# Antibody Fv design against a TusA-related sulfurtransferase

The target was a bacterial TusA-related sulfurtransferase. Its binding site combined a highly charged helix, the loop leading into it, and neighbouring strands bearing hydrophobic side chains.

Target sequence: MATKVLDITKEHCPMTFVKTKIELSKLQPGDTLEVLLTEGEPLDNVPRNAKEQGYNVLAVEHVDGPIYKVSLAVEAK

Starting Fv: VH: QVQLQESGPGLVKPSQTLSLTCSFSGFSPTTKVTRDGWIRQPSGKGLEWLAHILGGGSKYYNPSLKSRLTISKDTSKNQVSLKITSVTAADTAVYFCARTEYGRRLEESWGQGTLVTVSS VL: DIQMTQSTSSLSASVGDRVTITCRASQSIRDSLNWYQQKPGKAVKLLIYWADFLQSGVPSRFSGSGSGTDYTLTISSLQQEDFATYFCQQSNSYPYTFGQGTKLEIK

H: and L: mark the binder's heavy and light chains, each numbered sequentially, and unprefixed residues belong to the target. Every structure and effect was computed from a model's assessment of the predicted interface, not measured.

Initially, the heavy chain covered loop residue E39, helix residues L43 and D44, and the strands around V60 and Y68. The light chain lay mainly along the helix, near R48 and K51. Each step modified the parent sequence, meaning the best design up to that point.

## 1. H:L54→W / H:S58→G

Predicted affinity was essentially unchanged by these CDR-H2 replacements, and neither was kept. Leucine had touched only E39, whereas the larger tryptophan also reached G40, L43 and D44. Glycine still hydrogen-bonded to E39, through its backbone. H:Y102 lost its packing against L43, which may have offset the wider coverage.

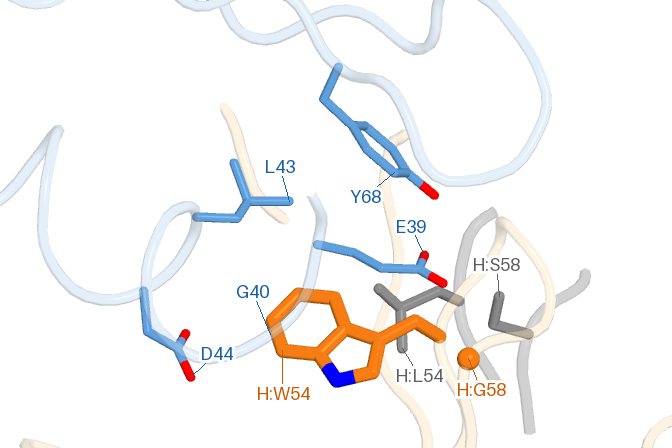
H:L54→W / H:S58→G near E39, G40, L43 and D44, with old side chains in gray, new ones in orange and target residues in blue. Throughout, dashed lines are the polar contacts of just the one model drawn; only those that persist from model to model count as bonds in the text.

## 2. H:Y102→F / L:S91→D

This pair was expected to reduce affinity sharply and was discarded. In the parent sequence, H:Y102 of CDR-H3 lay against L43 and V60 and hydrogen-bonded to D44, while L:S91 of CDR-L3 made no consistent contact. The variant could not be placed reliably on the target, so its contacts offered no explanation.

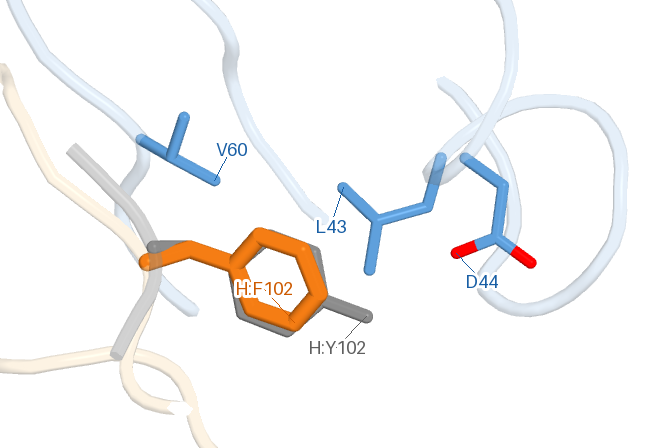
H:Y102→F beside L43, D44 and V60.

## 3. H:L54→Y / L:R30→S

Predicted affinity rose substantially, and both replacements entered the parent sequence. Tyrosine extended the packing from E39 to G40 and L43 and hydrogen-bonded to D44, a bond the tryptophan of step 1 had not made. In CDR-L1, serine gave up the salt bridge to E41 but kept the backbone hydrogen bond to R48.

Nearby, H:G57 gained a backbone bond to E39, H:Y60 settled against G40, and L:S32 against R48. A ring with a polar tip plausibly suited this partly greasy, partly acidic patch, although the step did not separate the two replacements.

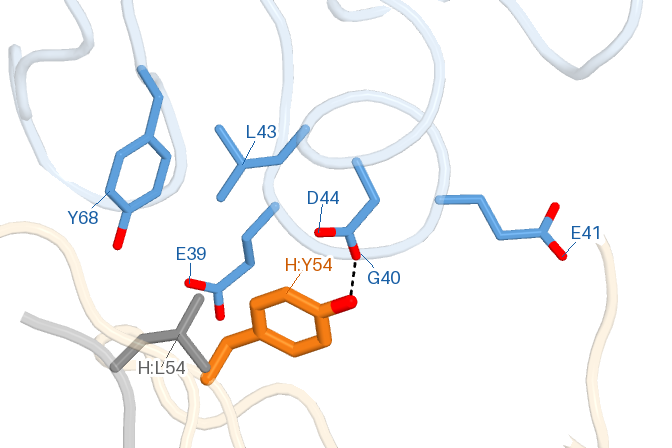
H:L54→Y among E39, G40, L43 and D44.

## 4. H:Y102→N / L:S30→P

The variant was expected to be a much weaker binder and was dropped. No dependable binding geometry emerged. Asparagine removed the ring that had rested on L43, D44 and V60, and proline may have distorted the CDR-L1 backbone that bonded to R48, but both explanations remained conjecture.

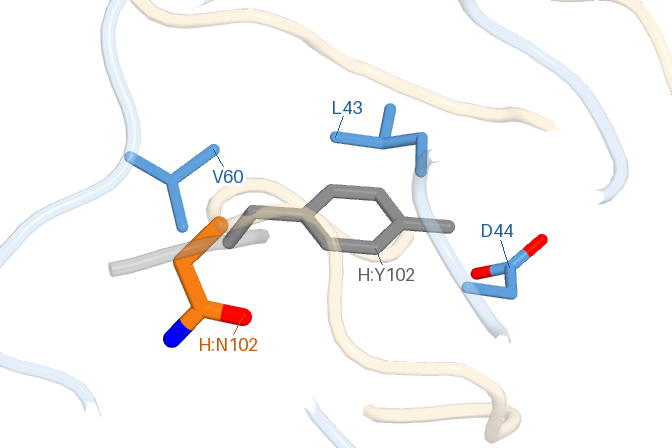
H:Y102→N near L43, D44 and V60, with the variant superimposed on the parent's pose.

## 5. H:Y102→F / H:R104→P / L:Y96→F

Predicted affinity held level, so the parent sequence stood. H:F102 lost the hydrogen bond to D44 but stayed against L43 and V60. In the same loop, H:P104 traded arginine's contact with L58 for a backbone bond to K51. Either ring at L:96 only grazed D44.

The hydroxyl of H:Y102 thus appeared dispensable. That cast suspicion on L:S91→D in step 2, though the backgrounds differed.

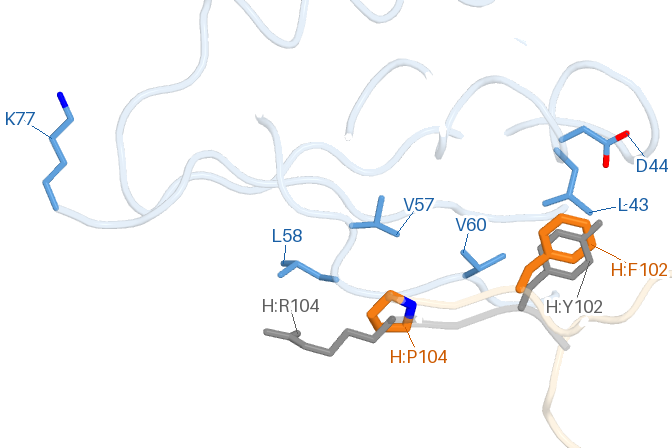
H:Y102→F / H:R104→P with L43, D44, L58 and V60.

## 6. H:Y54→L / H:Y60→R

Predicted affinity fell steeply, and both tyrosines were retained. Leucine again reached only E39, giving up G40, L43 and the bond to D44. Arginine exchanged packing on G40 for a salt bridge with E39, but the binder shifted, and the backbone bonds from H:G56, H:G57 and H:S58 to E39 disappeared. The new charge pair apparently could not make up for a well-seated CDR-H2.

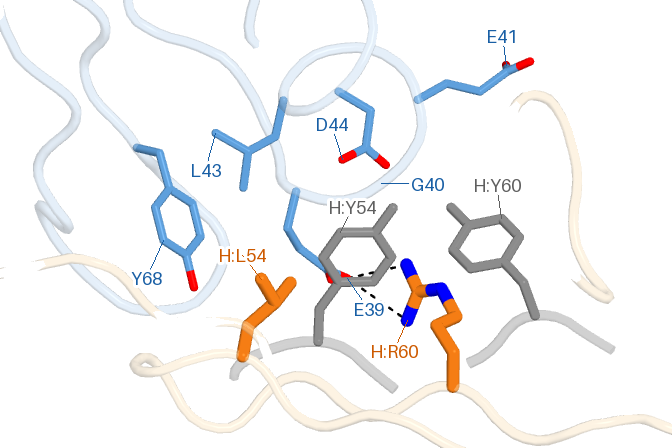
H:Y54→L / H:Y60→R around E39, G40, L43 and D44.

## 7. H:K59→I / H:E107→S

These replacements were expected to leave affinity about the same and were not adopted. Neither position, in CDR-H2 and CDR-H3 respectively, engaged the target consistently before or after. H:Y60 picked up packing against E41 and a hydrogen bond to its backbone, without evident benefit.

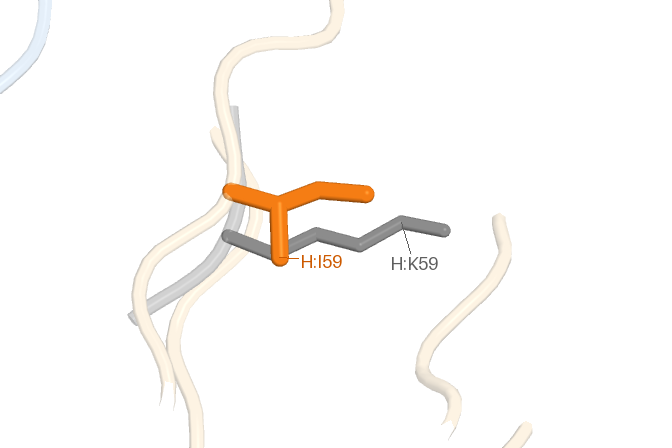
H:K59→I, with no target residue near enough to be shown.

## 8. H:G57→S / L:W50→Y

A large fall in predicted affinity ruled out this pair. L:W50 in CDR-L2 had spanned P47, R48 and K51 on the helix, and the smaller tyrosine no longer reached P47. Serine at H:57 lost glycine's backbone bond to E39, and H:Y102 stopped packing against D44. The cost could have come from reduced helix coverage, a disturbed CDR-H2, or both.

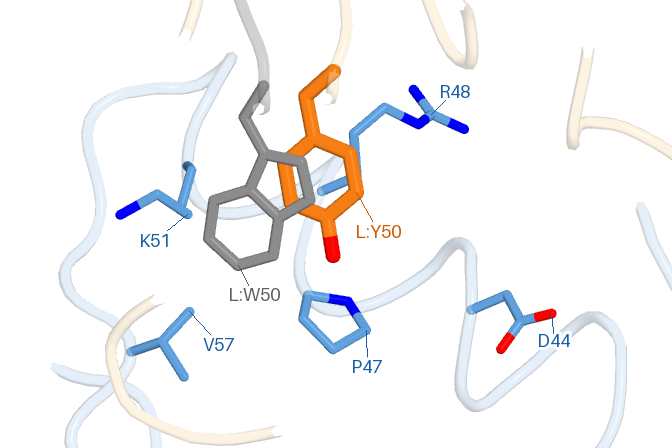
L:W50→Y beside P47, R48 and K51.

## 9. L:W50→R / L:D52→E

These CDR-L2 replacements were expected to reduce affinity greatly and were set aside. Arginine left P47 and K51 to lie along R48, N49 and E52, with a hydrogen bond to N49 and a salt bridge to E52. L:D52 had made no regular contact, but the longer L:E52 brought its negative charge close to the target's E52.

Despite some new contacts elsewhere, the backbone bonds from H:G57 to E39 and from L:S30 to R48 were lost. Charge repulsion and removal of the broad indole ring were both plausible causes.

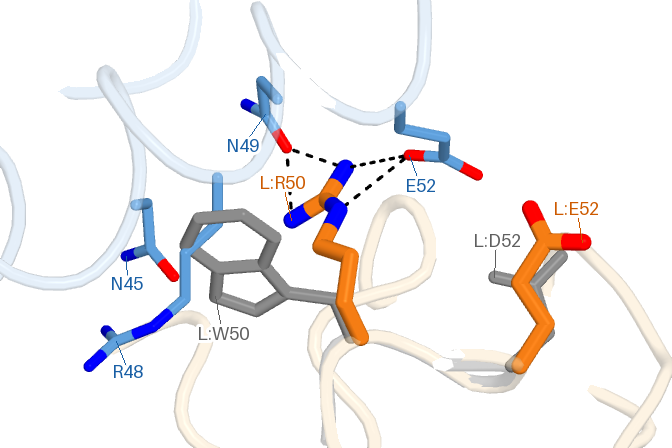
L:W50→R / L:D52→E near R48, N49 and E52, with the parent superimposed on the variant's pose.

## 10. H:V33→F / H:G55→F / H:G56→H

The result was expected to be a far weaker binder and went no further. In CDR-H1, H:F33 added H62 to valine's contacts with V60, E61 and Y68. H:F55, like the glycine before it, only brushed E39 and Y68. H:H56 made side-chain hydrogen bonds to E39, H62 and Y68 but lost the backbone bond to Y68.

H:G57 also lost its bond to E39, and H:Y102 came off V60. Bulk in the glycine-rich turn may have strained the fit even as it added contacts.

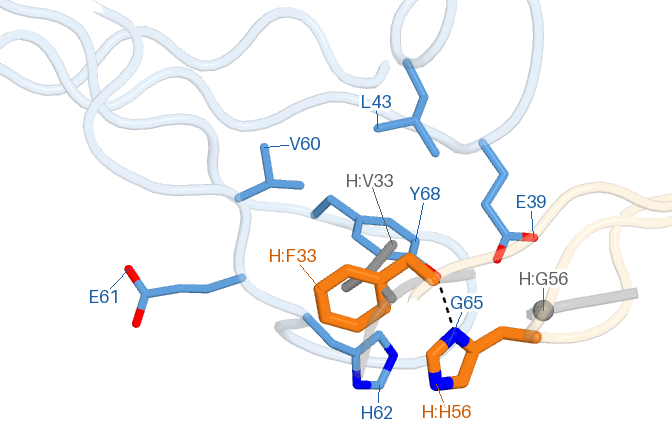
H:V33→F / H:G56→H with E39, V60, H62 and Y68.

## 11. L:D31→S / L:S32→G / L:F53→R

Together these were expected to enhance affinity, and the variant became the parent sequence. Serine at L:31 turned a like-charge encounter with E52 into a hydrogen bond. Glycine at L:32 largely let go of R48, which instead bonded to L:N92 and the backbone of L:S91. L:R53 lay against K51 as phenylalanine had, despite their shared positive charge.

Relief of repulsion at E52 and a better arrangement around R48 were reasonable explanations, though neither was tested alone.

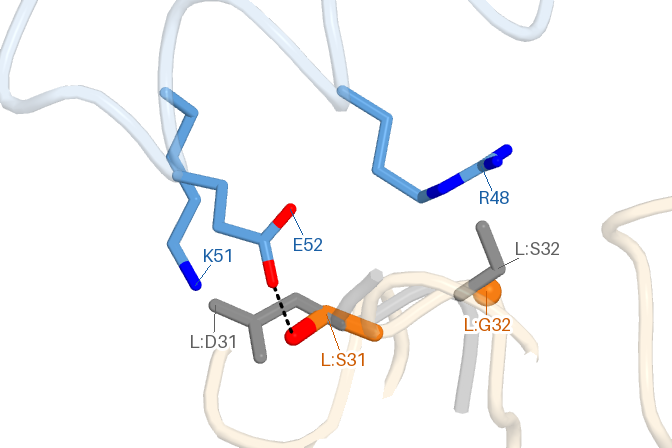
L:D31→S / L:S32→G facing R48, K51 and E52.

## 12. H:Y54→L / H:Y60→R

On the updated parent sequence, this pair again lowered predicted affinity, less severely than in step 6, and was rejected. Leucine kept only E39 of the tyrosine's partners, and arginine merely skimmed E39 and G40. H:G57 once more lost its bond to E39, and a salt bridge between L:D52 and K51 also went. The repeat suggested that at least one of the tyrosines helped seat CDR-H2.

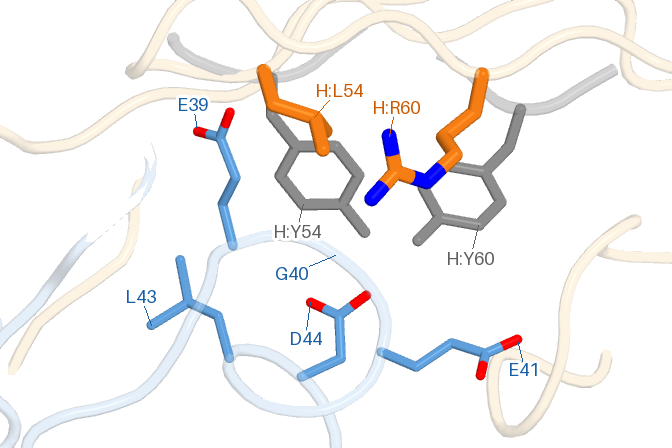
H:Y54→L / H:Y60→R next to E39, G40, L43 and D44.

## 13. H:R35→Y / L:S91→N

Predicted affinity dropped heavily, leaving the parent sequence in place. H:R35 in CDR-H1 had formed a salt bridge with D44, and the L:S91 backbone had bonded to R48. Losing the positive partner of D44 was a plausible cause, but the variant's placement was too uncertain to tell. Notably, the other variant altered at L:91, in step 2, had also lacked a reliable placement.

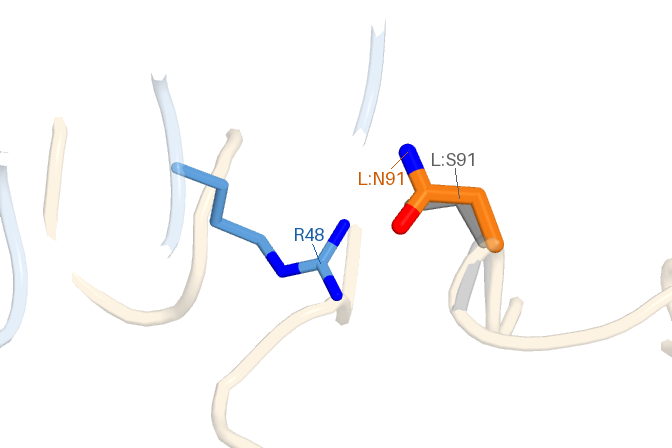
L:S91→N near R48, with the variant overlaid on the parent's pose.

## 14. L:S30→D / L:G32→Y / L:W50→E

This combination was expected to be a much weaker binder and was not kept. L:D30 preserved the backbone bond to R48, and L:Y32 lay against N45 and R48, hydrogen-bonding to N45. L:E50 formed a salt bridge with K51 but sat near the like-charged E52 and gave up tryptophan's packing on P47, K51 and V57.

The binder shifted, breaking the links from L:S31 to E52, L:D52 to K51 and L:S91 to R48. With opposite charges side by side, this helix seemed a poor match for an acid at L:50.

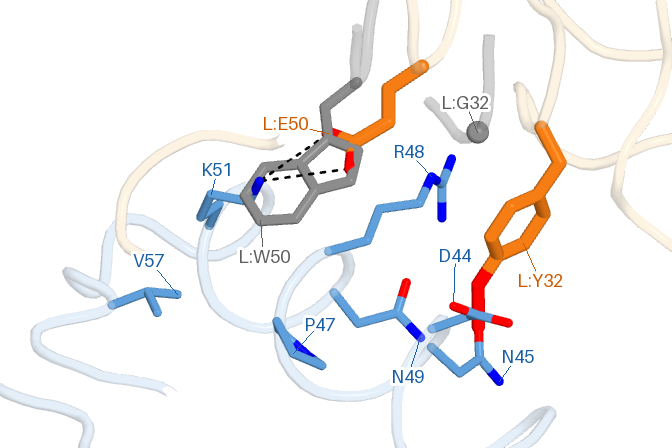
L:G32→Y / L:W50→E along N45, P47, R48 and K51.

## 15. L:W50→I / L:Y94→K

Predicted affinity fell markedly, and neither replacement was carried forward. Isoleucine still touched R48 and K51 but missed P47 and V57. In CDR-L3, lysine swapped tyrosine's packing on E41 for a salt bridge to D44, while the bridge from L:D52 to K51 was lost. Every replacement of L:W50 had forfeited P47, suggesting that the indole's reach mattered, although each came with other changes.

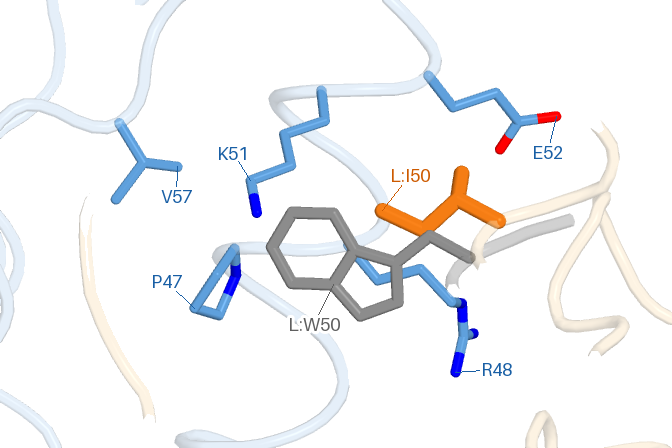
L:W50→I with P47, R48, K51 and V57.

## 16. H:V33→L / H:R104→P

Predicted affinity rose, and both replacements joined the parent sequence. Leucine kept V60, E61 and Y68, while neighbouring H:K32 took over H62 and gained a backbone bond to Y68. Proline rested against L58, which arginine had only grazed in this background.

Packing of H:Y102 on D44 and of L:W50 on V57 was lost, but a closer hydrophobic fit on the strands may have outweighed that. H:R104→P had also been part of the neutral step 5, so its own share was unclear.

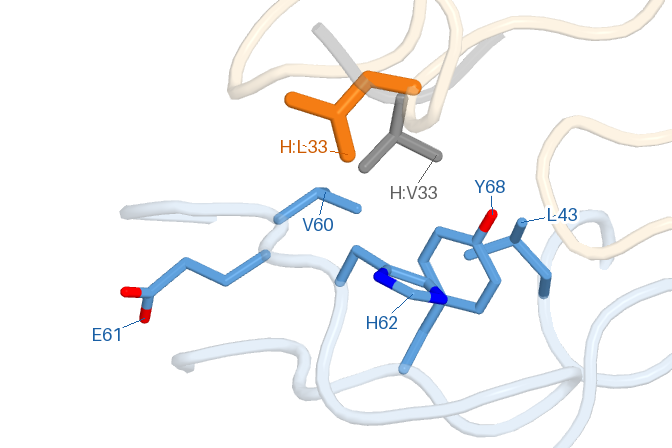
H:V33→L near V60, E61, H62 and Y68.

## 17. H:Y102→F / L:N92→L

No appreciable change in affinity was predicted, and the parent sequence was retained. Phenylalanine again held L43 and V60 without bonding to D44. Leucine in CDR-L3 kept the backbone bond to N45 but lost asparagine's bond to R48, and the L:S91 bond to R48 went too. These polar contacts appeared dispensable, making them a less likely source of the gain in step 11.

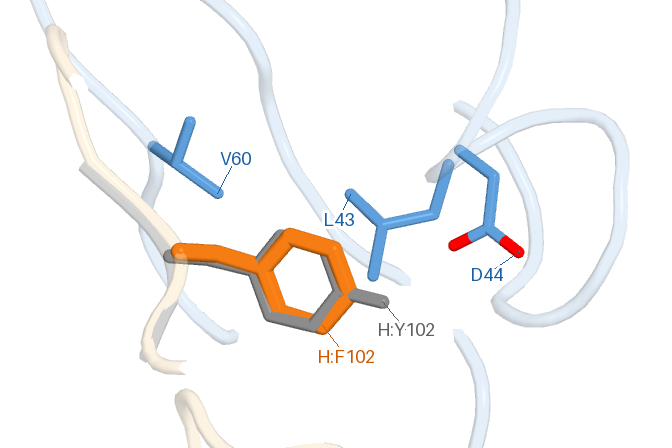
H:Y102→F alongside L43, D44 and V60.

## Final design

The best design came from step 16 and was expected to be a much stronger binder than the starting Fv. It carried H:V33→L / H:L54→Y / H:R104→P / L:R30→S / L:D31→S / L:S32→G / L:F53→R.

Final Fv: VH: QVQLQESGPGLVKPSQTLSLTCSFSGFSPTTKLTRDGWIRQPSGKGLEWLAHIYGGGSKYYNPSLKSRLTISKDTSKNQVSLKITSVTAADTAVYFCARTEYGPRLEESWGQGTLVTVSS VL: DIQMTQSTSSLSASVGDRVTITCRASQSISSGLNWYQQKPGKAVKLLIYWADRLQSGVPSRFSGSGSGTDYTLTISSLQQEDFATYFCQQSNSYPYTFGQGTKLEIK

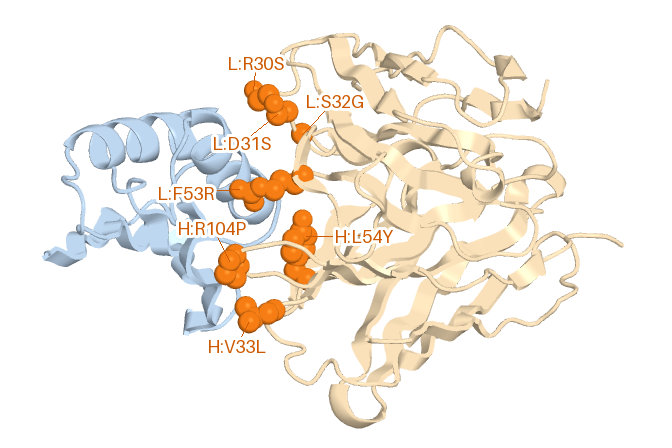
The final complex, with the target in pale blue, the binder in pale orange and side chains that differ from the start as orange spheres.

## What the predictions favored

Because replacements always came in groups, these preferences were inferences. Around E39 to D44, the predictions favored tyrosine at H:54, which combined packing with a hydrogen bond to D44, and tyrosine at H:60 against G40. Between them, a glycine-rich turn held E39 through its backbone, while H:R35 supplied a positive partner for D44.

On the strands, they favored moderate hydrophobic side chains: H:L33 against V60 and Y68, and H:P104 against L58. An aromatic ring at H:102 bridged L43 and V60, with the hydroxyl apparently optional. Along the helix, they favored the broad ring of L:W50 across P47, R48 and K51, together with small, neutral residues at L:30 to L:32.

The changes to avoid were replacing L:W50, H:R35 or L:S91, removing the ring at H:102, enlarging the glycines at H:55 to H:57, and placing acids near E52. Variants that gained a salt bridge while giving up aromatic packing were consistently predicted to bind more weakly.